Tuning a helical minibinder against a pyridoxamine 5'-phosphate oxidase domain

How does a small helical protein grip a surface made largely of polar loops, basic side chains and exposed backbone, with only a little hydrocarbon between them? Any polar group it covers gives up water and needs a partner in return. That is the problem at this site on a pyridoxamine 5'-phosphate oxidase N-terminal domain-containing protein. All structures and outcomes here are computed predictions, and none has been measured.

Target sequence: MATDPRDPDESYLAFWREPLQCTLTTLRPDGTPHSVPVNVTYDPAAGLARVLAGRTSTKVRNILAGQRAAGVPDGTPAGAPVSVSQHAKGGRWATLEGRAVIRTDPQAVADGERRSTERYGRTPRENPERVVIEIHLTRAMGRA

Starting binder, 71 residues: MSELEKLAKELGNEAYKDYDPKLRKMFAKQLMDFAKEGATSDEIMQFVAEQGDDEKTDELLSRFLEVYKKQ

Modelled complex:
Amino acid sequence: MATDPRDPDESYLAFWREPLQCTLTTLRPDGTPHSVPVNVTYDPAAGLARVLAGRTSTKVRNILAGQRAAGVPDGTPAGAPVSVSQHAKGGRWATLEGRAVIRTDPQAVADGERRSTERYGRTPRENPERVVIEIHLTRAMGRA
Amino acid sequence: MSELEKLAKELGNEAYKDYDPKLRKMFAKQLMDFAKEGATSDEIMQFVAEQGDDEKTDELLSRFLEVYKKQ
Repeated sequence: MATDPRDPDESYLAFWREPLQCTLTTLRPDGTPHSVPVNVTYDPAAGLARVLAGRTSTKVRNILAGQRAAGVPDGTPAGAPVSVSQHAKGGRWATLEGRAVIRTDPQAVADGERRSTERYGRTPRENPERVVIEIHLTRAMGRA
Repeated sequence: MSELEKLAKELGNEAYKDYDPKLRKMFAKQLMDFAKEGATSDEIMQFVAEQGDDEKTDELLSRFLEVYKKQ
């Protein structure tokens, strides 16, 4: 069931609080999908999802390439199209879709790390190359 | 050096290819610390995948996890 990513019902939001591994799908420059495991934090009040990533990872390179291709043409939102998904027993699944940009500033990285610790219960190990994939959400799907 | 330690070193070399060797050593140490702390295979996979999410890194990770699961 589709929902407003800024106004999820409580069971959907609670599902995103469970410390589940997720899958991030990005598009390679040739348009083919790249799907890899990630940890996700969902911030409905801001309309964002966040993924911690290494600056030189394929997913970050894909997003940076897609940001350039998207530009700001009339009617096209900034950022590269991405999706993040999780699922669990009992027919529970959720997908958040949006457009991603890369945040490198220390404040954004620290905020992403704090949010990740809150969801997953473990402080991320030091990574001097860490960036945040900031996903500006356009659609929430699934049922919990 | 144990097989697990060798694979952790190889993973650091691949994840930080063309970067400062200190980053490679730091990554390998962090990965071995995770293993010694009894992290799950999923937690180890997520740690590696944050930095290295290409096919070569995944091949090394698969070998690492195979050895790790048998310990």

In the starting model, the binder's third helix and the loop after it lie against target residues 34 to 38 and 52 to 59, while its second helix follows the target loop from Arg122 to Pro128. Each variant makes one substitution in the working design, meaning the highest-ranked binder so far, and is compared with it.

Phe34Leu changes a residue in the binder's second helix whose ring rests against target Arg122 and Arg125. The variant is predicted to bind more tightly and becomes the working design. Leucine makes no consistent target contact in this model, so the contacts do not explain the gain; perhaps the bulky ring is awkward beside the arginines.

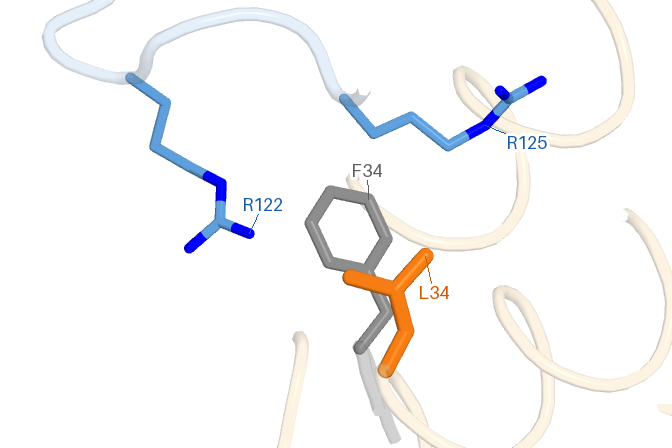
Phe34Leu beside target Arg122 and Arg125, with the old side chain in gray, the new one in orange and target residues in blue. The close-ups each come from a single predicted structure, whose polar contacts are dashed; the discussion ignores those that don't recur across predictions.

Glu50Lys reverses a charge in the third helix. The glutamate forms a salt bridge with target Arg130, touches Ala53, and hydrogen bonds through its backbone to Gly54 and Lys59. This variant ranks far lower. The binder can no longer be placed reliably on the target, plausibly because an attraction to Arg130 has become a repulsion.

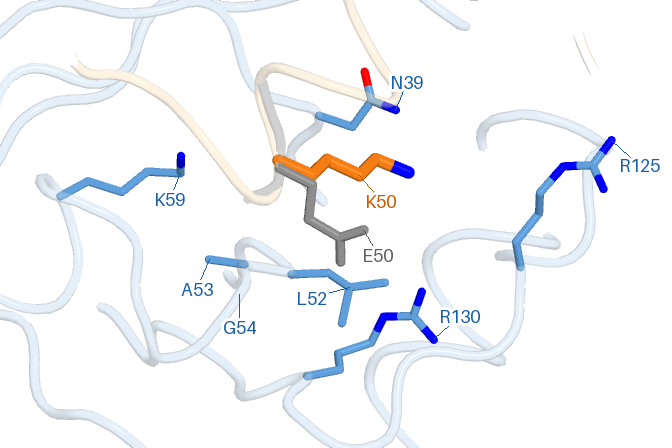
Glu50Lys with target Ala53, Gly54, Lys59 and Arg130.

Asp53Asn alters the loop after the third helix. The aspartate nestles among target His34, Val36, Ser57 and Thr58, hydrogen bonds to the Thr58 side chain and the backbone of Thr58 and Lys59, and pairs with the Lys59 charge. Predicted binding is much weaker. Asparagine manages only Val36 packing and a hydrogen bond to Lys59, and binder Gln46 and Gln51 lose contacts too. Since size hardly changes, the pocket probably needs a carboxylate, whose oxygens both accept hydrogen bonds.

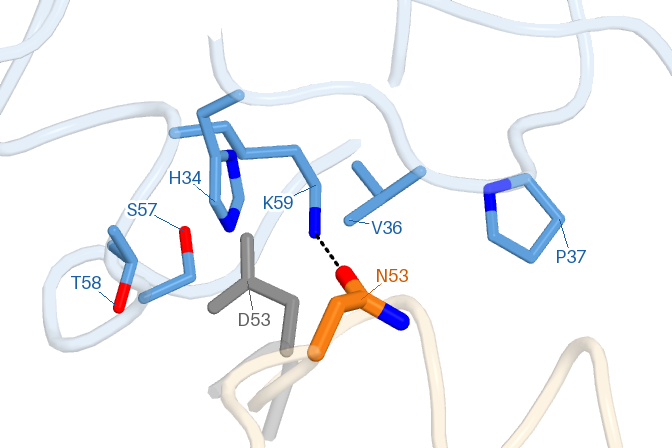
Asp53Asn with target His34, Val36, Ser57, Thr58 and Lys59.

Glu50Ala cuts the binder side chain that reaches target Arg130 down to a methyl group. The substitution is predicted to weaken binding. Only the backbone hydrogen bond to target Gly54 survives. The penalty is milder than with lysine, as expected if alanine forfeits the salt bridge without adding repulsion.

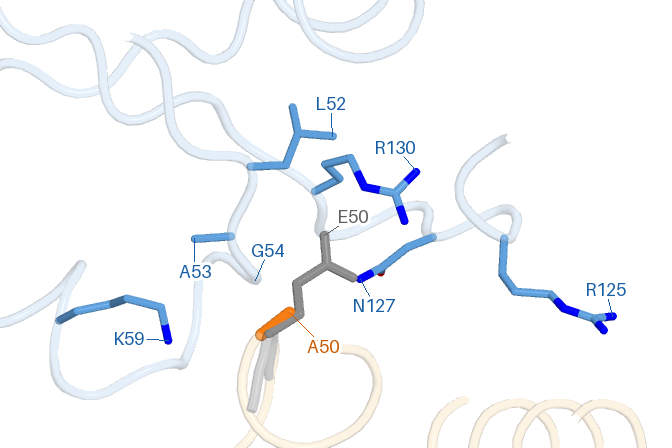
Glu50Ala with target Ala53, Gly54 and Arg130.

Asp53His puts an imidazole where the binder's aspartate bonds to target Thr58 and Lys59. It ranks far below the working design. Histidine only grazes Lys59, and the binder shifts, with Met45 leaving target Pro37 and Gln46 moving toward target Asn39 and Tyr120. A larger, mostly neutral ring seems unable to hold this loop in place.

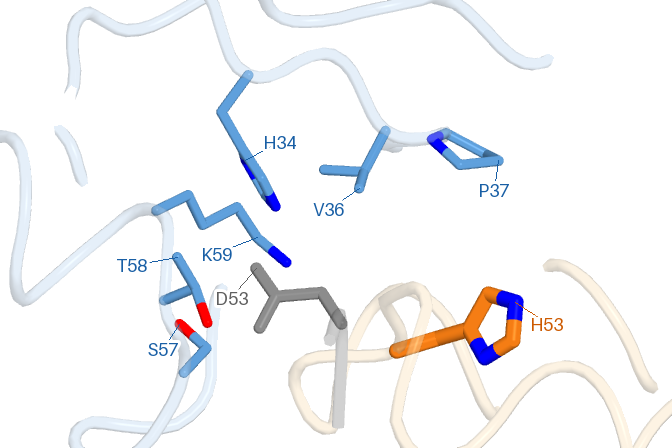
Asp53His with target His34, Val36, Thr58 and Lys59.

Gln46His replaces a third-helix glutamine that lies across target Gln21, Pro37, Val38 and Asn39, hydrogen bonding to Asn39 and the Val38 backbone. The ranking is essentially unchanged, and glutamine stays. Histidine touches only Val38, which suggests that the glutamine's hydrogen bonds bring little net benefit over bonds to water.

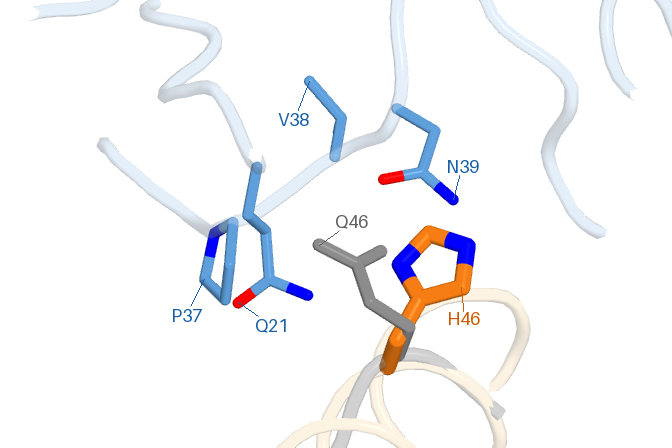
Gln46His with target Gln21, Pro37, Val38 and Asn39.

Asp58Met changes a residue in the binder's fourth helix that has no lasting contact with the target. It is predicted to strengthen binding and is carried forward alongside Leu34. Methionine reaches target Pro37, while binder Glu37 gains a salt bridge to target Arg122 and binder Gln46 a hydrogen bond to the Asn39 backbone. Covering the proline's nonpolar ring is the likely benefit.

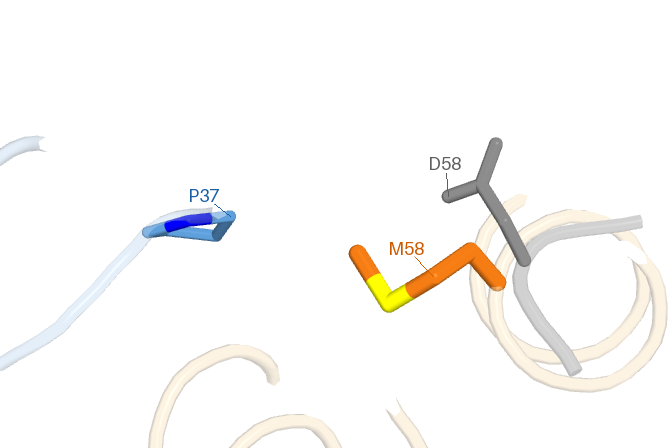
Asp58Met with target Pro37.

Met58Ile exchanges that methionine, now resting on target Pro37, for a branched hydrophobic residue. The variant ranks lower, so methionine remains. Isoleucine has no stable contact with the target, and binder Glu43 stops packing against target Arg122. Apparently this position needs reach as well as nonpolar character.

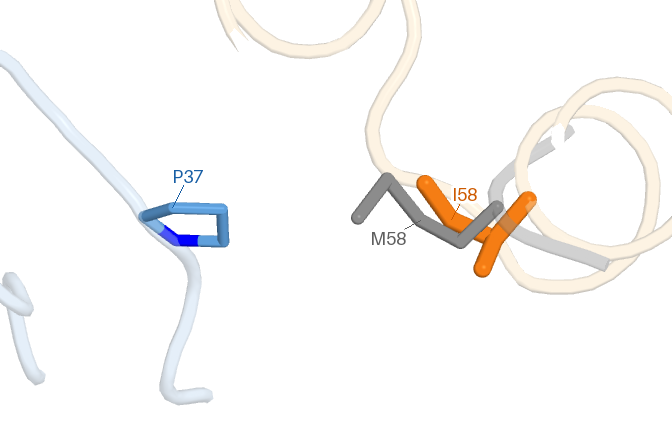
Met58Ile with target Pro37.

Asp53Trp places the largest side chain at the binder position enclosed by target His34, Val36, Ser57 and Thr58. This design is predicted to bind far more weakly. Tryptophan lies against Val36 and Pro37 with none of the aspartate's polar bonds, and binder Gln46 loses hold of target Gln21 and Val38. Nonpolar contact seems a poor replacement for that network.

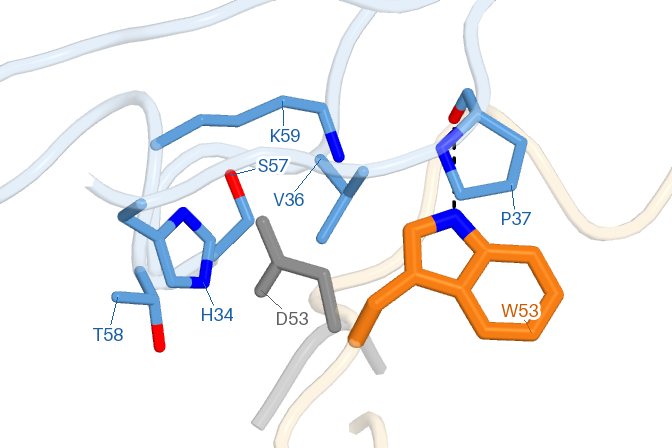
Asp53Trp with target His34, Val36, Pro37, Thr58 and Lys59.

Leu34Gln makes a second-helix position polar; in the current model, the leucine leans on target Arg125. Predicted binding is about the same, and leucine is retained. Glutamine keeps that contact and hydrogen bonds to target Arg122, but binder Glu37 loses its salt bridge to the same arginine. One interaction may simply offset the other.

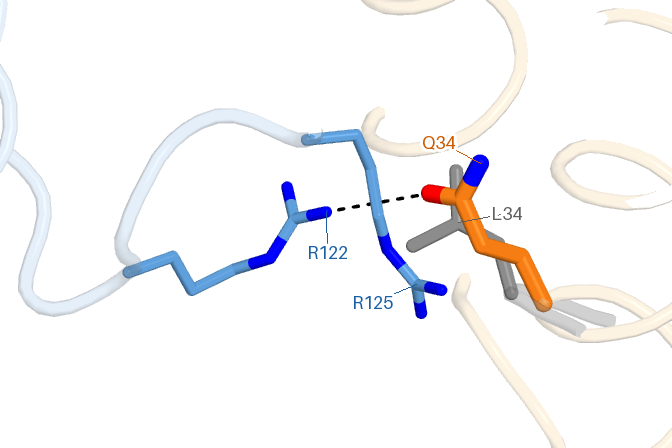
Leu34Gln with target Arg122 and Arg125.

Tyr16Leu removes a first-helix ring that just brushes target Asn127 and Glu129. The variant ranks level with the working design and is not adopted. Leucine makes no regular target contact, and binder Gln51 switches its hydrogen bond from target Thr56 to Asn127. The tyrosine appears to contribute little.

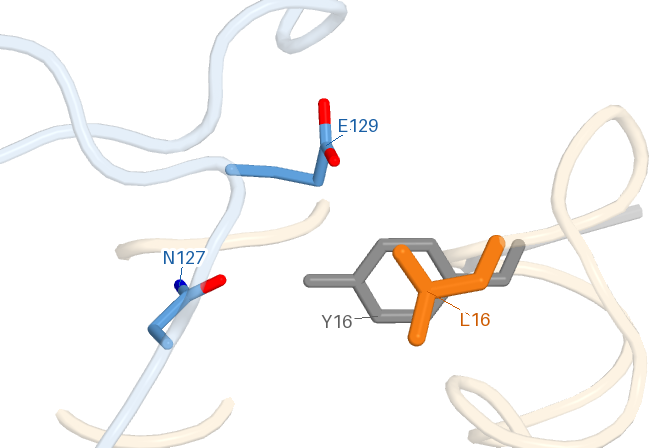
Tyr16Leu with target Asn127 and Glu129.

Glu50Tyr puts a phenol in place of the binder carboxylate, whose residue now lies along target Leu52 and Ala53 and pairs with Arg130. It is predicted to weaken binding greatly. Tyrosine keeps the backbone hydrogen bonds, adds packing with Gly54, Asn127 and Arg130, and even hydrogen bonds to Arg130. However, the salt bridge is gone, as is that between binder Glu37 and target Arg122. Broader contact apparently cannot replace charge, and the bulk may carry its own cost.

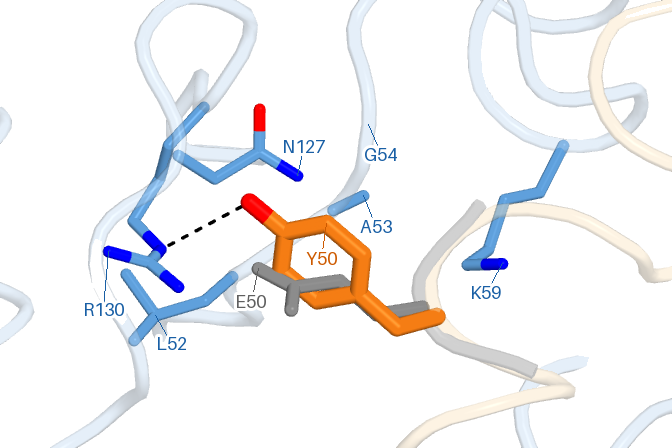
Glu50Tyr with target Leu52, Ala53, Gly54, Asn127 and Arg130.

Leu23Val shortens a second-helix residue that touches target Glu129. There is no appreciable change in rank, so leucine stays. Valine falls out of contact and binder Met26 leaves target Pro128, while binder Tyr19 gains a hydrogen bond to Glu129. This edge seems able to rearrange at little cost.

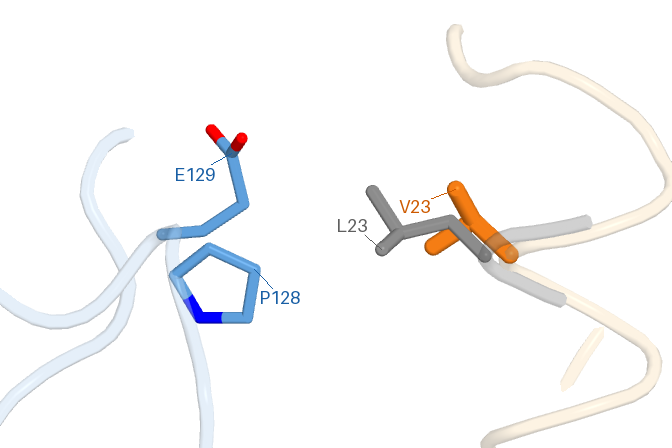
Leu23Val with target Pro128 and Glu129.

Ala39Gln lengthens a residue in the loop between the binder's second and third helices, where alanine only skims target Arg122. Predicted binding holds steady, and alanine is kept. Glutamine likewise hardly reaches the arginine, so the position is probably too peripheral to matter much, despite new contacts made by binder Gln46 and Gln51.

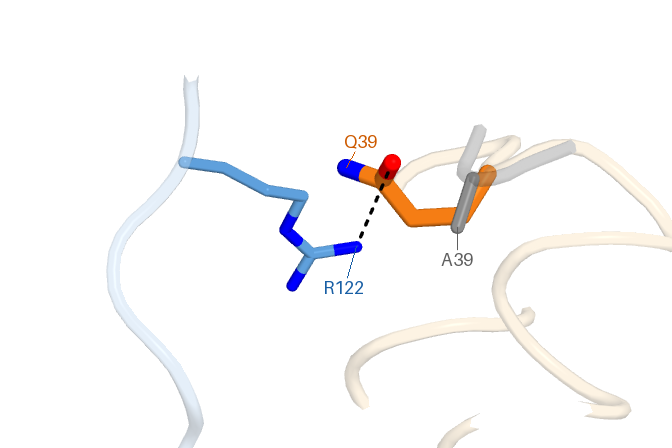
Ala39Gln with target Arg122.

Glu50Thr swaps the binder's partner for target Arg130 for a short, neutral, polar residue. The variant is predicted to bind more weakly. Threonine preserves the Ala53 contact and the backbone bonds to Gly54 and Lys59, but reaches neither Leu52 nor Arg130, and binder Gln46 and Gln51 lose hydrogen bonds. As with alanine, the missing salt bridge is the likely cause.

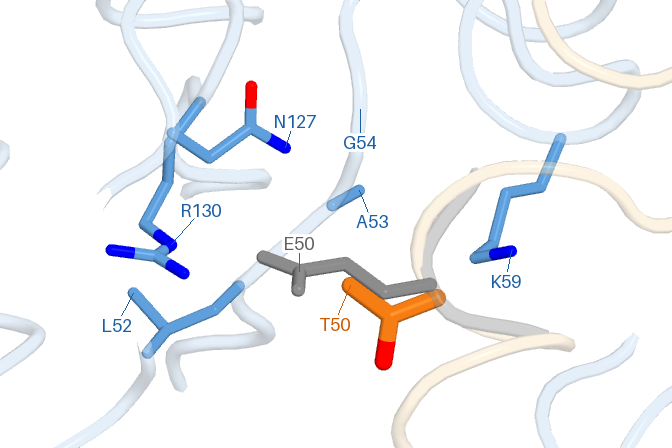
Glu50Thr with target Leu52, Ala53, Gly54, Lys59 and Arg130.

Met45Ile changes a third-helix residue that sits against target Pro37. This variant ranks higher, and Ile45 joins Leu34 and Met58 in the working design. Isoleucine touches the same proline, and binder Leu23 loses contact with target Glu129, so the contacts offer no clear explanation. A stiffer side chain may give up less freedom on binding.

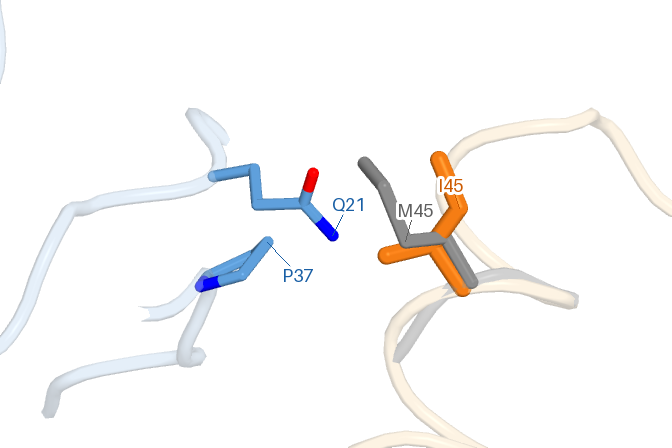
Met45Ile with target Gln21 and Pro37.

Leu34Asp introduces a negative charge where the binder's leucine now touches target Arg122 and Arg125. The two designs rank about equally, and leucine stays. Aspartate forms salt bridges with these arginines, but binder Glu37 and Glu43 lose theirs to Arg122. The added acid seems to compete for a partner that is already engaged.

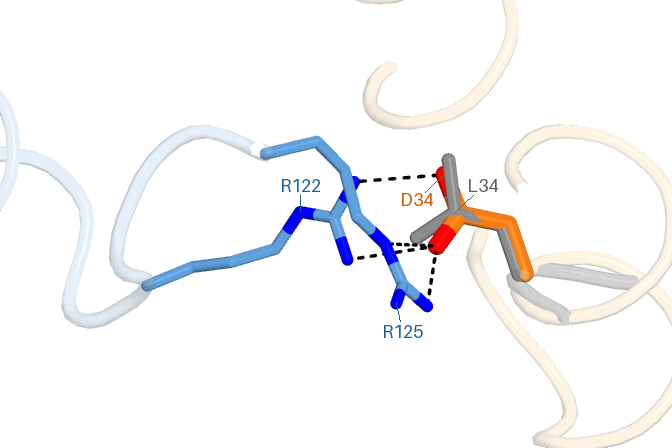
Leu34Asp with target Arg122 and Arg125.

Glu50Tyr is next made in the design carrying Ile45, where the glutamate still pairs with target Arg130. It again ranks far lower. Tyrosine packs broadly and hydrogen bonds to Arg130 as before, this time with no contacts lost elsewhere. That strengthens the inference that the penalty arises at position 50 itself.

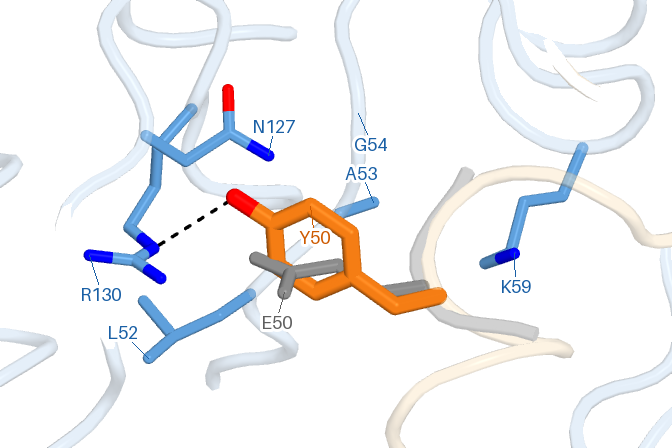
Glu50Tyr with target Leu52, Gly54, Lys59, Asn127 and Arg130.

Asp53Gln puts a longer, neutral amide in place of the binder carboxylate held by target Thr58 and Lys59. Predicted binding weakens sharply. Glutamine touches Val36 and hydrogen bonds to Lys59, but the bonds to His34 and Thr58 disappear, and binder Met58 leaves target Pro37. This again points to a pocket suited to a short, charged acceptor.

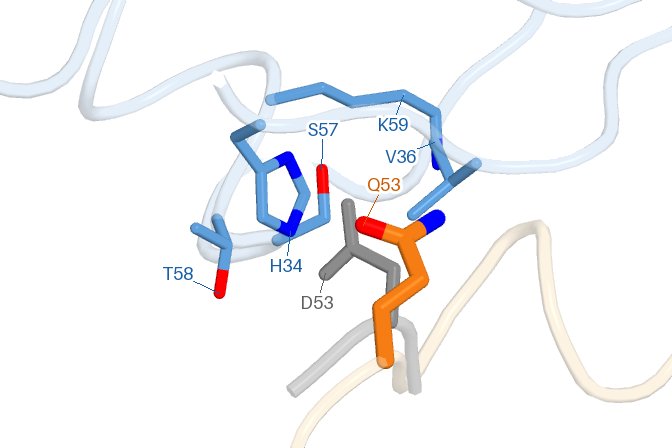
Asp53Gln with target His34, Val36, Ser57, Thr58 and Lys59.

The best design overall is Phe34Leu/Met45Ile/Asp58Met. It is predicted to bind much more tightly than the start, and its interface is modelled with confidence.

Final sequence: MSELEKLAKELGNEAYKDYDPKLRKMFAKQLMDLAKEGATSDEIIQFVAEQGDDEKTMELLSRFLEVYKKQ

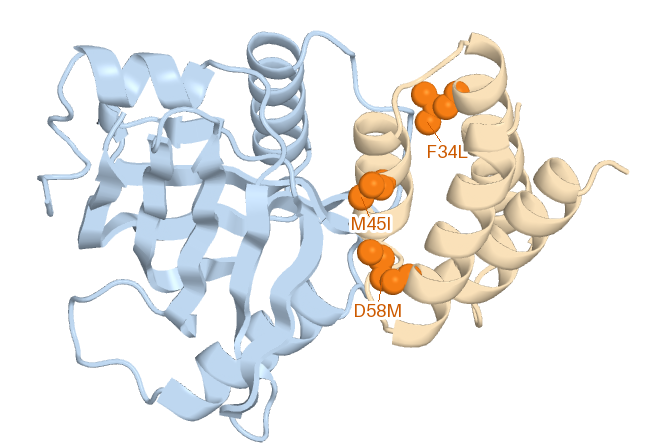
The final complex, with the target in pale blue, the binder in pale orange and the side chains that differ from the start as orange spheres.

Above all, the predictions favor two precisely placed acids on the binder. Asp53 engages the backbone and side chains of target Thr58 and Lys59, and asparagine, glutamine, histidine and tryptophan all rank far lower there. Glu50 pairs with target Arg130 while its backbone bonds to Gly54. Small neutral replacements weaken predicted binding, and lysine or tyrosine weakens it much more, even though tyrosine touches more of the target.

Around those anchors, the models favor nonpolar cover for target Pro37, from a branched isoleucine at binder position 45 and a long, flexible methionine at 58, where isoleucine falls short. At binder position 34, leucine is preferred to phenylalanine, and glutamine or aspartate does about as well as leucine. An extra acid there brings no predicted gain, probably because binder Glu37 and Glu43 already serve the nearby arginines. Binder positions 16, 23, 39 and 46 each tolerate the one substitution tried, so they look like safer places for variation than either acidic anchor.